An arginine on one of the target's helices marks this site, lying between the helical surface and a patch of leucine, isoleucine and proline side chains. The target is an ABM domain-containing protein from Actinomycetes, and its partner is an 80-residue helical minibinder.

Target sequence: MAVIAILQLTFKPEAADAAREVMSRVLKETRAFPGCVRVDSVVDAQDPNTWRFIETWESAERDAEYRKFRAGEGAITDLGPLLAGAPSLSLGTVDADV

Starting binder: SRREEIERLLEEGDLASALVKLLQAARDYGSTEEVRELLQELKNLYAFIVYMPESPGVEEAKEKFKEKARKAAELIFANQ

Predicted starting complex, target first:
């Protein structure tokens, strides 16, 4: 069953260029990771420094494998310093019947 | 059991898999507002751990995650 992960990041205004560079690199890796169906990069309509990354994964197991990768070998050490606050994560499953 | 599997994942440090299993169990068995609040705290702790790994307090956040995850499991499975 497909899983949707929505990662919200708010970047420091002065870090906008660095944020784009880091996320471009990171999302190439995410999109290539086993079980990633797609990632949509969404900029908030009112705050240009708030981004939501809408990730579609083939299954909950694939999503967990990716998150485990990011918690270990795939750690992104140049992302945290660019953030204006704590990230947030939403997880859900796709309901194909609505 | 699903509760034992969650505990094993927490002991192994696989917080991602543990979180997914907790969310699935809460969906399957139903959840109270207290459980839903714990699950939201877990998602936020997890995002901090993964995406700000260089920050002070990451190890404390991992321990808080495990503590809250065990509490959530206790509450979800209490009627099972």
């Amino acid at each position: 069953m497909a899983v949707i992960a929505i990662l919200q990041l708010t970047f420091k205004p002065e870090a906008a260029d660095a944020a784009r560079e880091v996320m471009s690199r990171v999302l190439k890796e995410t999109r290539a990771f086993p079980g990633c169906v797609r990632v949509d990069s969404v900029v908030d309509a009112q705050d240009p420094n708030t981004w939501r990354f809408i990730e579609t994964w083939e299954s909950a197991e694939r999503d967990a494998e990716y998150r485990k990768f990011r918690a270990g070998e795939g750690a992104i050490t140049d992302l945290g310093p660019l953030l204006a606050g704590a990230p947030s994560l939403s997880l859900g499953t796709v309901d194909a019947d609505v | 059991s699903r509760r034992e599997e969650i505990e094993r994942l927490l002991e192994e440090g696989d917080l991602a898999s543990a979180l997914v299993k907790l969310l699935q169990a809460a969906r399957d068995y139903g959840s109270t507002e207290e459980v839903r609040e714990l699950l939201q705290e877990l998602k936020n702790l997890y995002a901090f751990i993964v995406y700000m790994p260089e920050s002070p307090g990451v190890e404390e956040a991992k321990e808080k995650f495990k503590e809250k995850a065990r509490k959530a499991a206790e509450l979800i499975f209490a009627n099972q």

That arginine, target Arg67, initially meets the binder's Ala16 from helix 2 and its Tyr46 and Tyr51 from helix 3. All structures and outcomes here are computed predictions, not measurements. Each variant mutates the baseline, meaning the best binder so far.

## Variant 1: position 52

Changing methionine 52 to arginine scores below the baseline. In the loop after helix 3, the methionine rests against target Gly80, Leu83 and Pro87. Arginine adds a hydrogen bond to the Leu83 backbone but leaves Gly80, and its charge may be a poor match for this largely nonpolar patch.

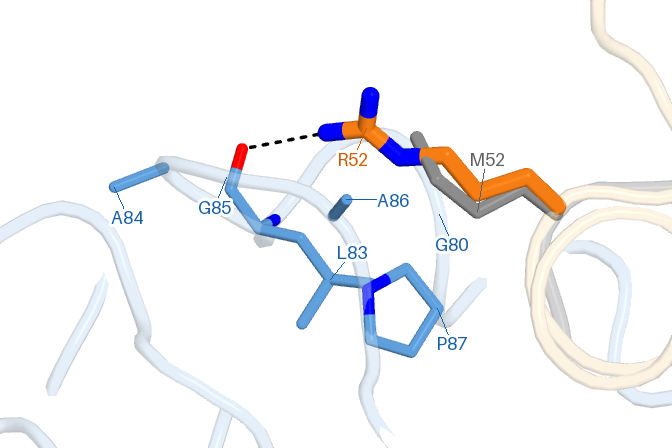
Methionine 52 (gray) to arginine (orange), with target residues including Gly80, Leu83 and Pro87 in blue. Each close-up shows one of several predicted models, with close polar atoms joined by dashes; the text follows the consensus of the predictions, so the two can differ.

## Variant 2: positions 14, 47 and 48

Together, aspartate 14 to lysine, alanine 47 to threonine and phenylalanine 48 to tryptophan score far below the baseline. No reliable binding arrangement emerges. The first mutation puts a positive charge where a salt bridge to target Lys68 stood, and the others add bulk to helix 3 near target Pro87. Any of them could be responsible.

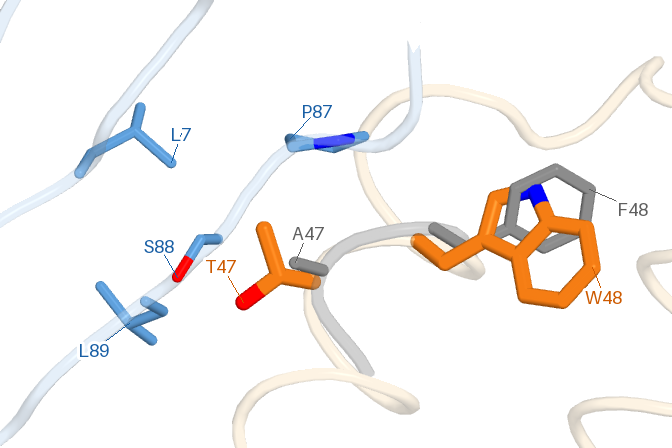
Alanine 47 to threonine and phenylalanine 48 to tryptophan, near target Leu7, Pro87, Ser88 and Leu89.

## Variant 3: position 54

Glutamate 54 to glutamine scores level with the baseline and is not kept. This loop residue goes from grazing target Thr77 to resting against it, so neither the closer contact nor the lost charge appears to matter much.

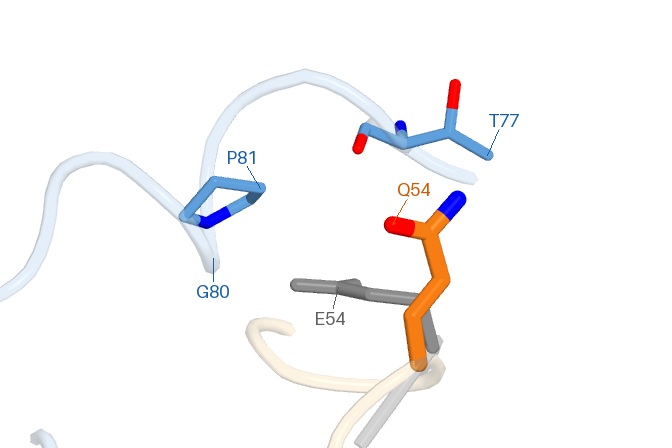
Glutamate 54 to glutamine, beside target Thr77, Gly80 and Pro81.

## Variant 4: positions 27 and 44

Pairing arginine 27 to threonine with asparagine 44 to threonine makes no appreciable difference. Arg27, on binder helix 2, only brushes target Met1 and Thr93, as Asn44 on helix 3 does target Ser88 and Leu89. Neither threonine holds a contact, but there is little to lose in this baseline.

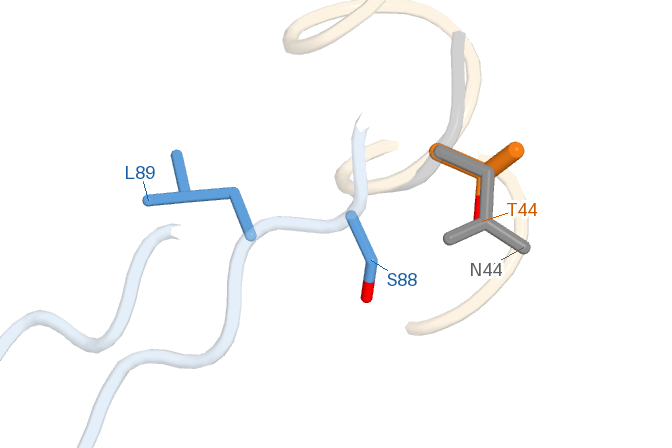
Asparagine 44 to threonine, beside target Ser88 and Leu89.

## Variant 5: position 51

With tyrosine 51 to valine, the design scores below the baseline. From the end of helix 3, the tyrosine reaches target Leu7, Ile76 and Leu79 and hydrogen-bonds to Arg67. Valine keeps both leucines and picks up target Pro87, but loses Ile76 and the bond. It is probably too short to fill the ring's space.

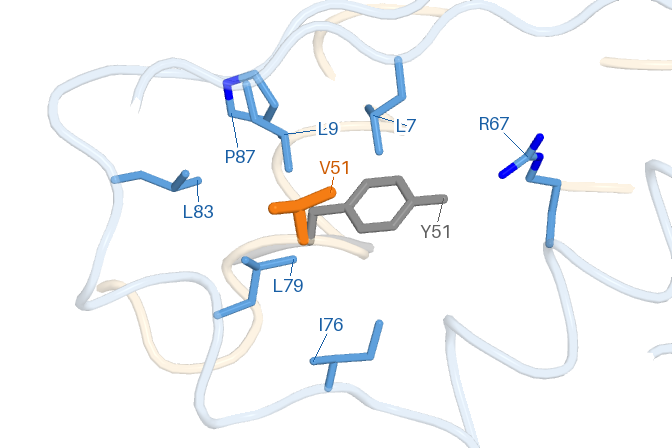
Tyrosine 51 to valine, among target Leu7, Arg67, Ile76, Leu79 and Pro87.

## Variant 6: position 27

Mutating arginine 27 to methionine scores on a par with the baseline. The faint contacts with target Met1 and Thr93 give way to nothing lasting, so the hydrophobic side chain apparently finds no partner. The starting design remains the baseline.

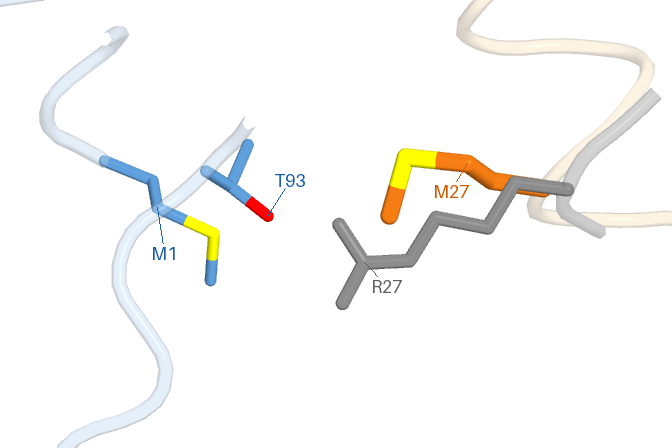
Arginine 27 to methionine, near target Met1 and Thr93.

## Variant 7: position 43

Lysine 43 to serine scores above the baseline and is carried forward. The long lysine on helix 3 only skims target Leu89 and Leu91. Serine settles against Leu89, while binder Leu19 gains contact with target Leu91. A small, uncharged residue plausibly lets the helices sit closer to this hydrophobic strand.

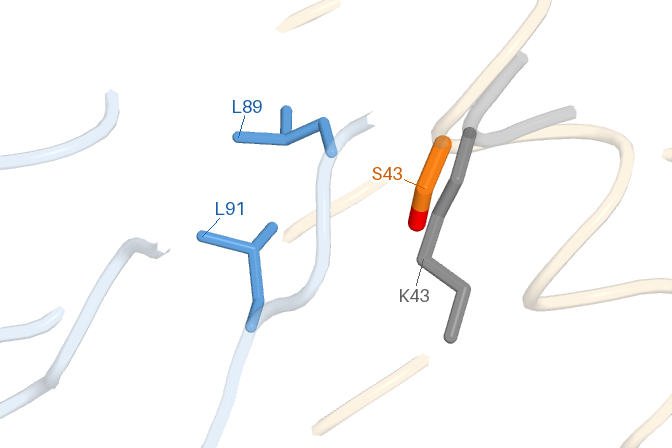
Lysine 43 to serine, facing target Leu89 and Leu91.

## Variant 8: positions 60 and 69

The combination of glutamate 60 to lysine and alanine 69 to glycine scores above the baseline, and both are kept. These helix 4 positions have no lasting contact with the target before or after. Elsewhere, binder Tyr46 now meets target Leu89, and binder Met52 meets target Gly85. The contacts do not reveal how this comes about or which mutation matters.

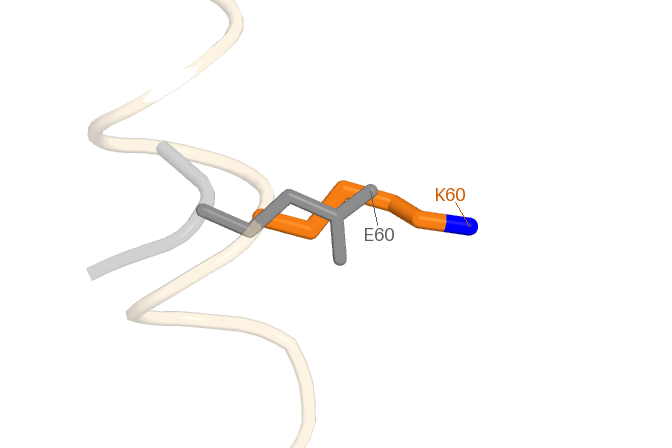
Glutamate 60 to lysine, with no target residue near enough to draw.

## Variant 9: positions 16, 27 and 44

A variant with alanine 16 to leucine, arginine 27 to threonine and asparagine 44 to threonine scores far below the baseline. Leucine keeps target Arg67 and trades Lys68 for Ala64, while binder Leu19, Val20 and Gln24 lose contacts, as if helix 2 were wedged away.

The leucine cannot take sole blame, although the threonines are harmless in variant 4. In the present baseline, binder Arg27 lies against target Met1 and Thr93, and binder Asn44 hydrogen-bonds to the target's Leu89 backbone. The threonines give up these interactions.

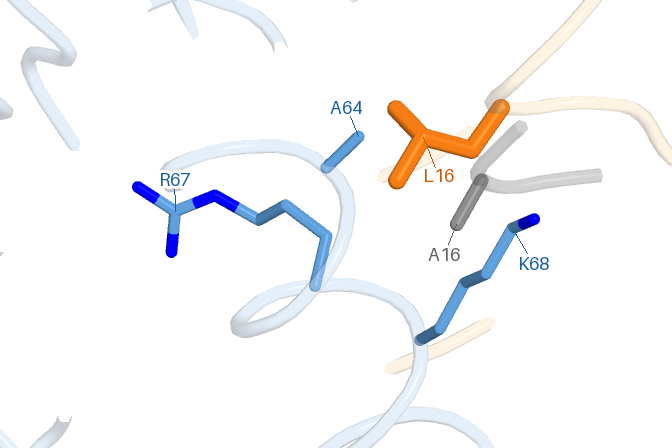
Alanine 16 to leucine, beside target Ala64, Arg67 and Lys68.

## Variant 10: position 43

Changing serine 43 to tryptophan drops the design far below the baseline. The ring touches target Leu91 as well as Leu89, but binder Leu19 loses its own hold on Leu91, and binder Gln24 and Arg27 also shed contacts. The bulky residue seems to gain its contact at the expense of helix 2.

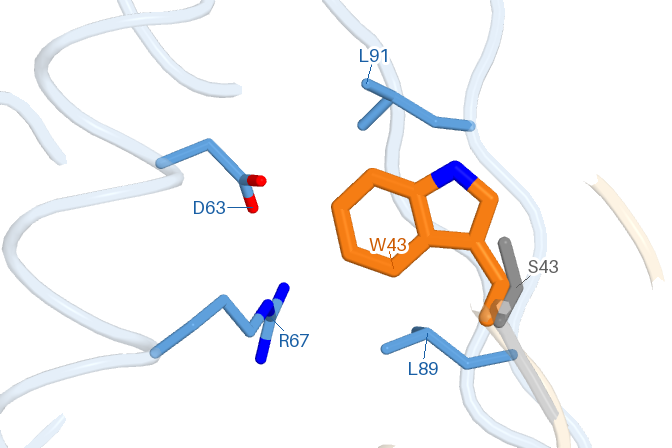
Serine 43 to tryptophan, among target Asp63, Arg67, Leu89 and Leu91.

## Variant 11: position 52

Methionine 52 to leucine scores far below the baseline. Leucine retains target Pro87 but exchanges Leu83 and Gly85 for Gly80, and contacts shift along both binding helices. These changes do not readily explain so large a penalty for a conservative mutation.

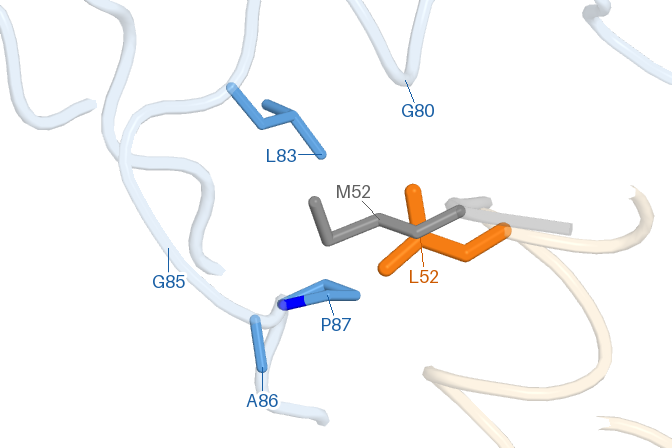
Methionine 52 to leucine, near target Gly80, Leu83, Gly85 and Pro87.

## Variant 12: position 50

After valine 50 to aspartate, the design scores far below the baseline and cannot be placed on the target with confidence. The valine, on helix 3, covers target Arg70 and Ala71. An acid might seem a natural partner for arginine, but the contact here is probably nonpolar, and burying a carboxylate means stripping away its water.

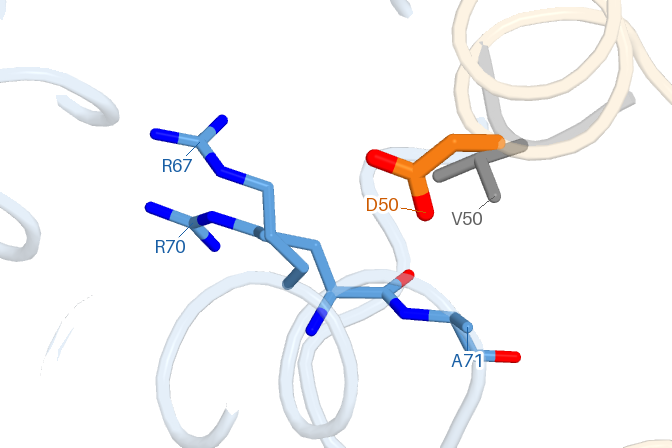
Valine 50 to aspartate, near target Arg67, Arg70 and Ala71.

## Variant 13: position 46

Tyrosine 46 to threonine scores above the baseline and is adopted. Threonine stays against target Leu89 but gives up the ring's packing on Arg67 and a hydrogen bond to that residue's backbone. Among other shifts, binder Tyr51 recovers its bond to target Arg67, and binder Ala16 and Ala47 regain target Ala64 and Ser88, respectively. Removing the ring may let its neighbours fit better.

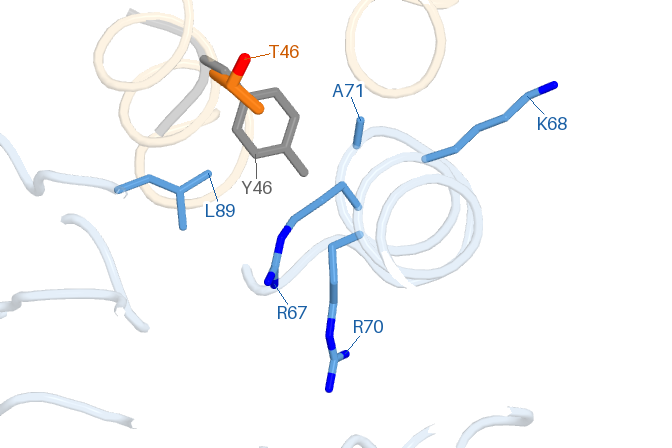
Tyrosine 46 to threonine, with target Arg67, Lys68, Ala71 and Leu89.

## Variant 14: positions 20, 43 and 50

Combining valine 20 to tyrosine, serine 43 to alanine and valine 50 to leucine scores above the baseline, and all three carry forward. On helix 2, Val20 touches target Ala60 and Ala64, whereas tyrosine spans target Val3, Ala60, Asp63 and Leu91 and hydrogen-bonds to Asp63.

Binder Ala43 firms up a contact with target Leu89 that has grown faint, and binder Leu50 adds target Arg67 to Arg70 and Ala71. A backbone hydrogen bond also forms between binder Tyr51 and target Gly80. Each mutation could contribute, and this variant cannot separate them.

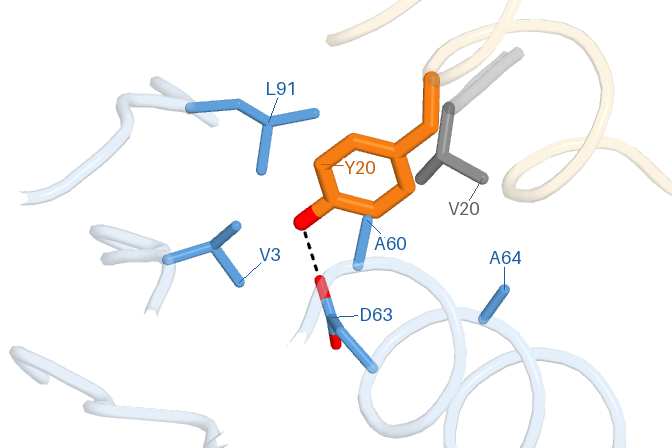
Valine 20 to tyrosine, among target Val3, Ala60, Asp63, Ala64 and Leu91.

## Variant 15: positions 51 and 54

Tyrosine 51 to phenylalanine, with glutamate 54 to leucine, scores about even with the baseline, which stands. Phenylalanine cannot hydrogen-bond to target Arg67 through its side chain, yet it preserves the packing on Leu7, Ile76 and Leu79 and the backbone bond to Gly80. Leucine touches target Thr77, as the glutamate does. The ring at 51 thus seems more important than its hydroxyl.

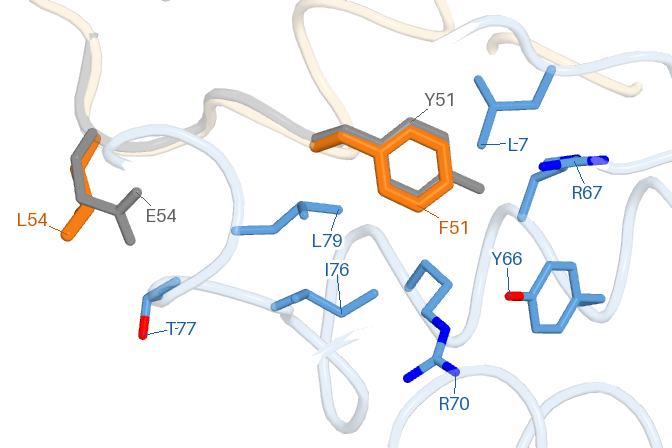
Tyrosine 51 to phenylalanine and glutamate 54 to leucine, near target Leu7, Arg67, Ile76, Thr77 and Leu79.

## Variant 16: position 47

On its own, alanine 47 to threonine scores below the baseline. Threonine adds target Leu7 to the existing Pro87 contact, but binder Thr46 loses target Leu89 and binder Tyr51 loses its bond to target Arg67. The branched side chain may disturb the seating of helix 3.

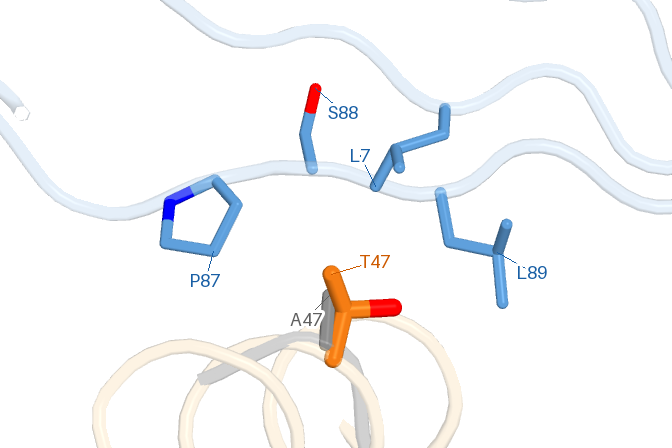
Alanine 47 to threonine, beside target Leu7, Pro87, Ser88 and Leu89.

## Variant 17: position 20

Mutating tyrosine 20 to isoleucine puts the design below the baseline. Isoleucine reaches only target Ala60, forfeiting Val3, Leu91 and the hydrogen-bonded Asp63. This single mutation isolates the tyrosine's value and suggests that hydrophobicity cannot substitute for its reach and polar tip.

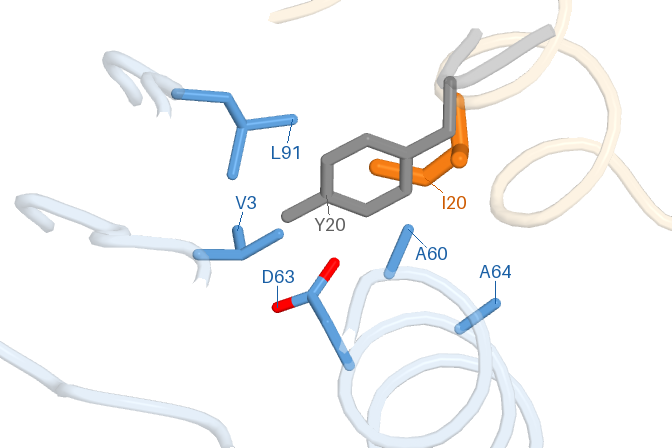
Tyrosine 20 to isoleucine, among target Val3, Ala60, Asp63 and Leu91.

## Variant 18: position 52

Methionine 52 to valine scores much the same as the baseline and is not adopted. Valine keeps target Pro87 and swaps Leu83 for Gly80, while binder Pro53 gains target Thr77. Leucine touches the same two residues as valine yet fares far worse against an earlier baseline, so the contacts give no simple rule here.

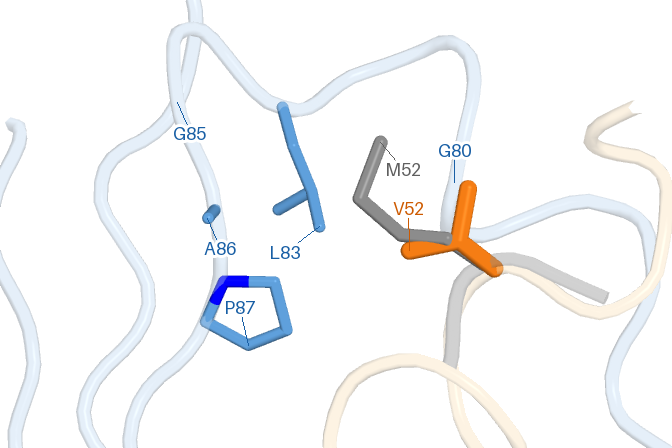
Methionine 52 to valine, near target Gly80, Leu83 and Pro87.

## What the predictions favor

The best design is variant 14, which scores far above the start and has a confidently predicted interface. Its net mutations are valine 20 to tyrosine, lysine 43 to alanine, tyrosine 46 to threonine, valine 50 to leucine, glutamate 60 to lysine and alanine 69 to glycine.

Final binder: SRREEIERLLEEGDLASALYKLLQAARDYGSTEEVRELLQELANLTAFILYMPESPGVEKAKEKFKEKGRKAAELIFANQ

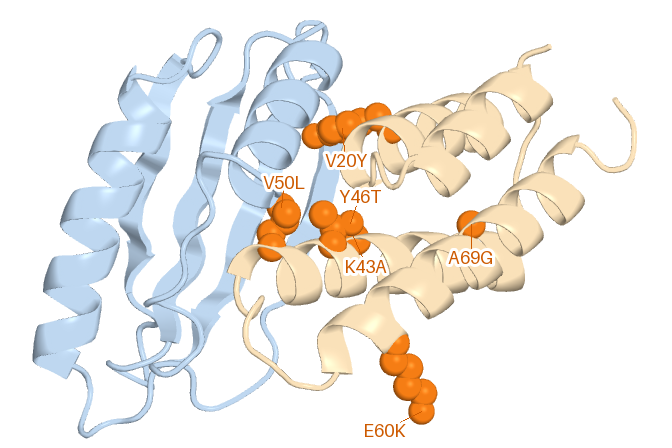
The final complex, with the target pale blue, the binder pale orange and side chains that differ from the start as orange spheres.

The predictions favor two aromatic anchors on the binder. Tyrosine at 20 bridges the target's helix and strands and bonds to its Asp63, while tyrosine or phenylalanine at 51 lies against target Leu7, Ile76 and Leu79. Between them, compact side chains suit the surface around target Pro87 and Leu89: serine or alanine at binder position 43, threonine at 46 and alanine at 47. Position 50 suits valine or leucine against target Arg70 and Ala71. In the final model, binder Gln40 and Asn44 add hydrogen bonds to the target's Leu89 backbone, and binder Arg27 bonds to target Thr93.

The predictions disfavor bulk at 43, threonine at 47, aspartate at 50 and a smaller aliphatic residue in place of either anchor, and they suggest caution in enlarging binder Ala16. At 52, methionine or valine is accommodated, whereas arginine and leucine fare worse. Overall, this target is predicted to prefer side chains that fill the available space while leaving both binder helices closely seated.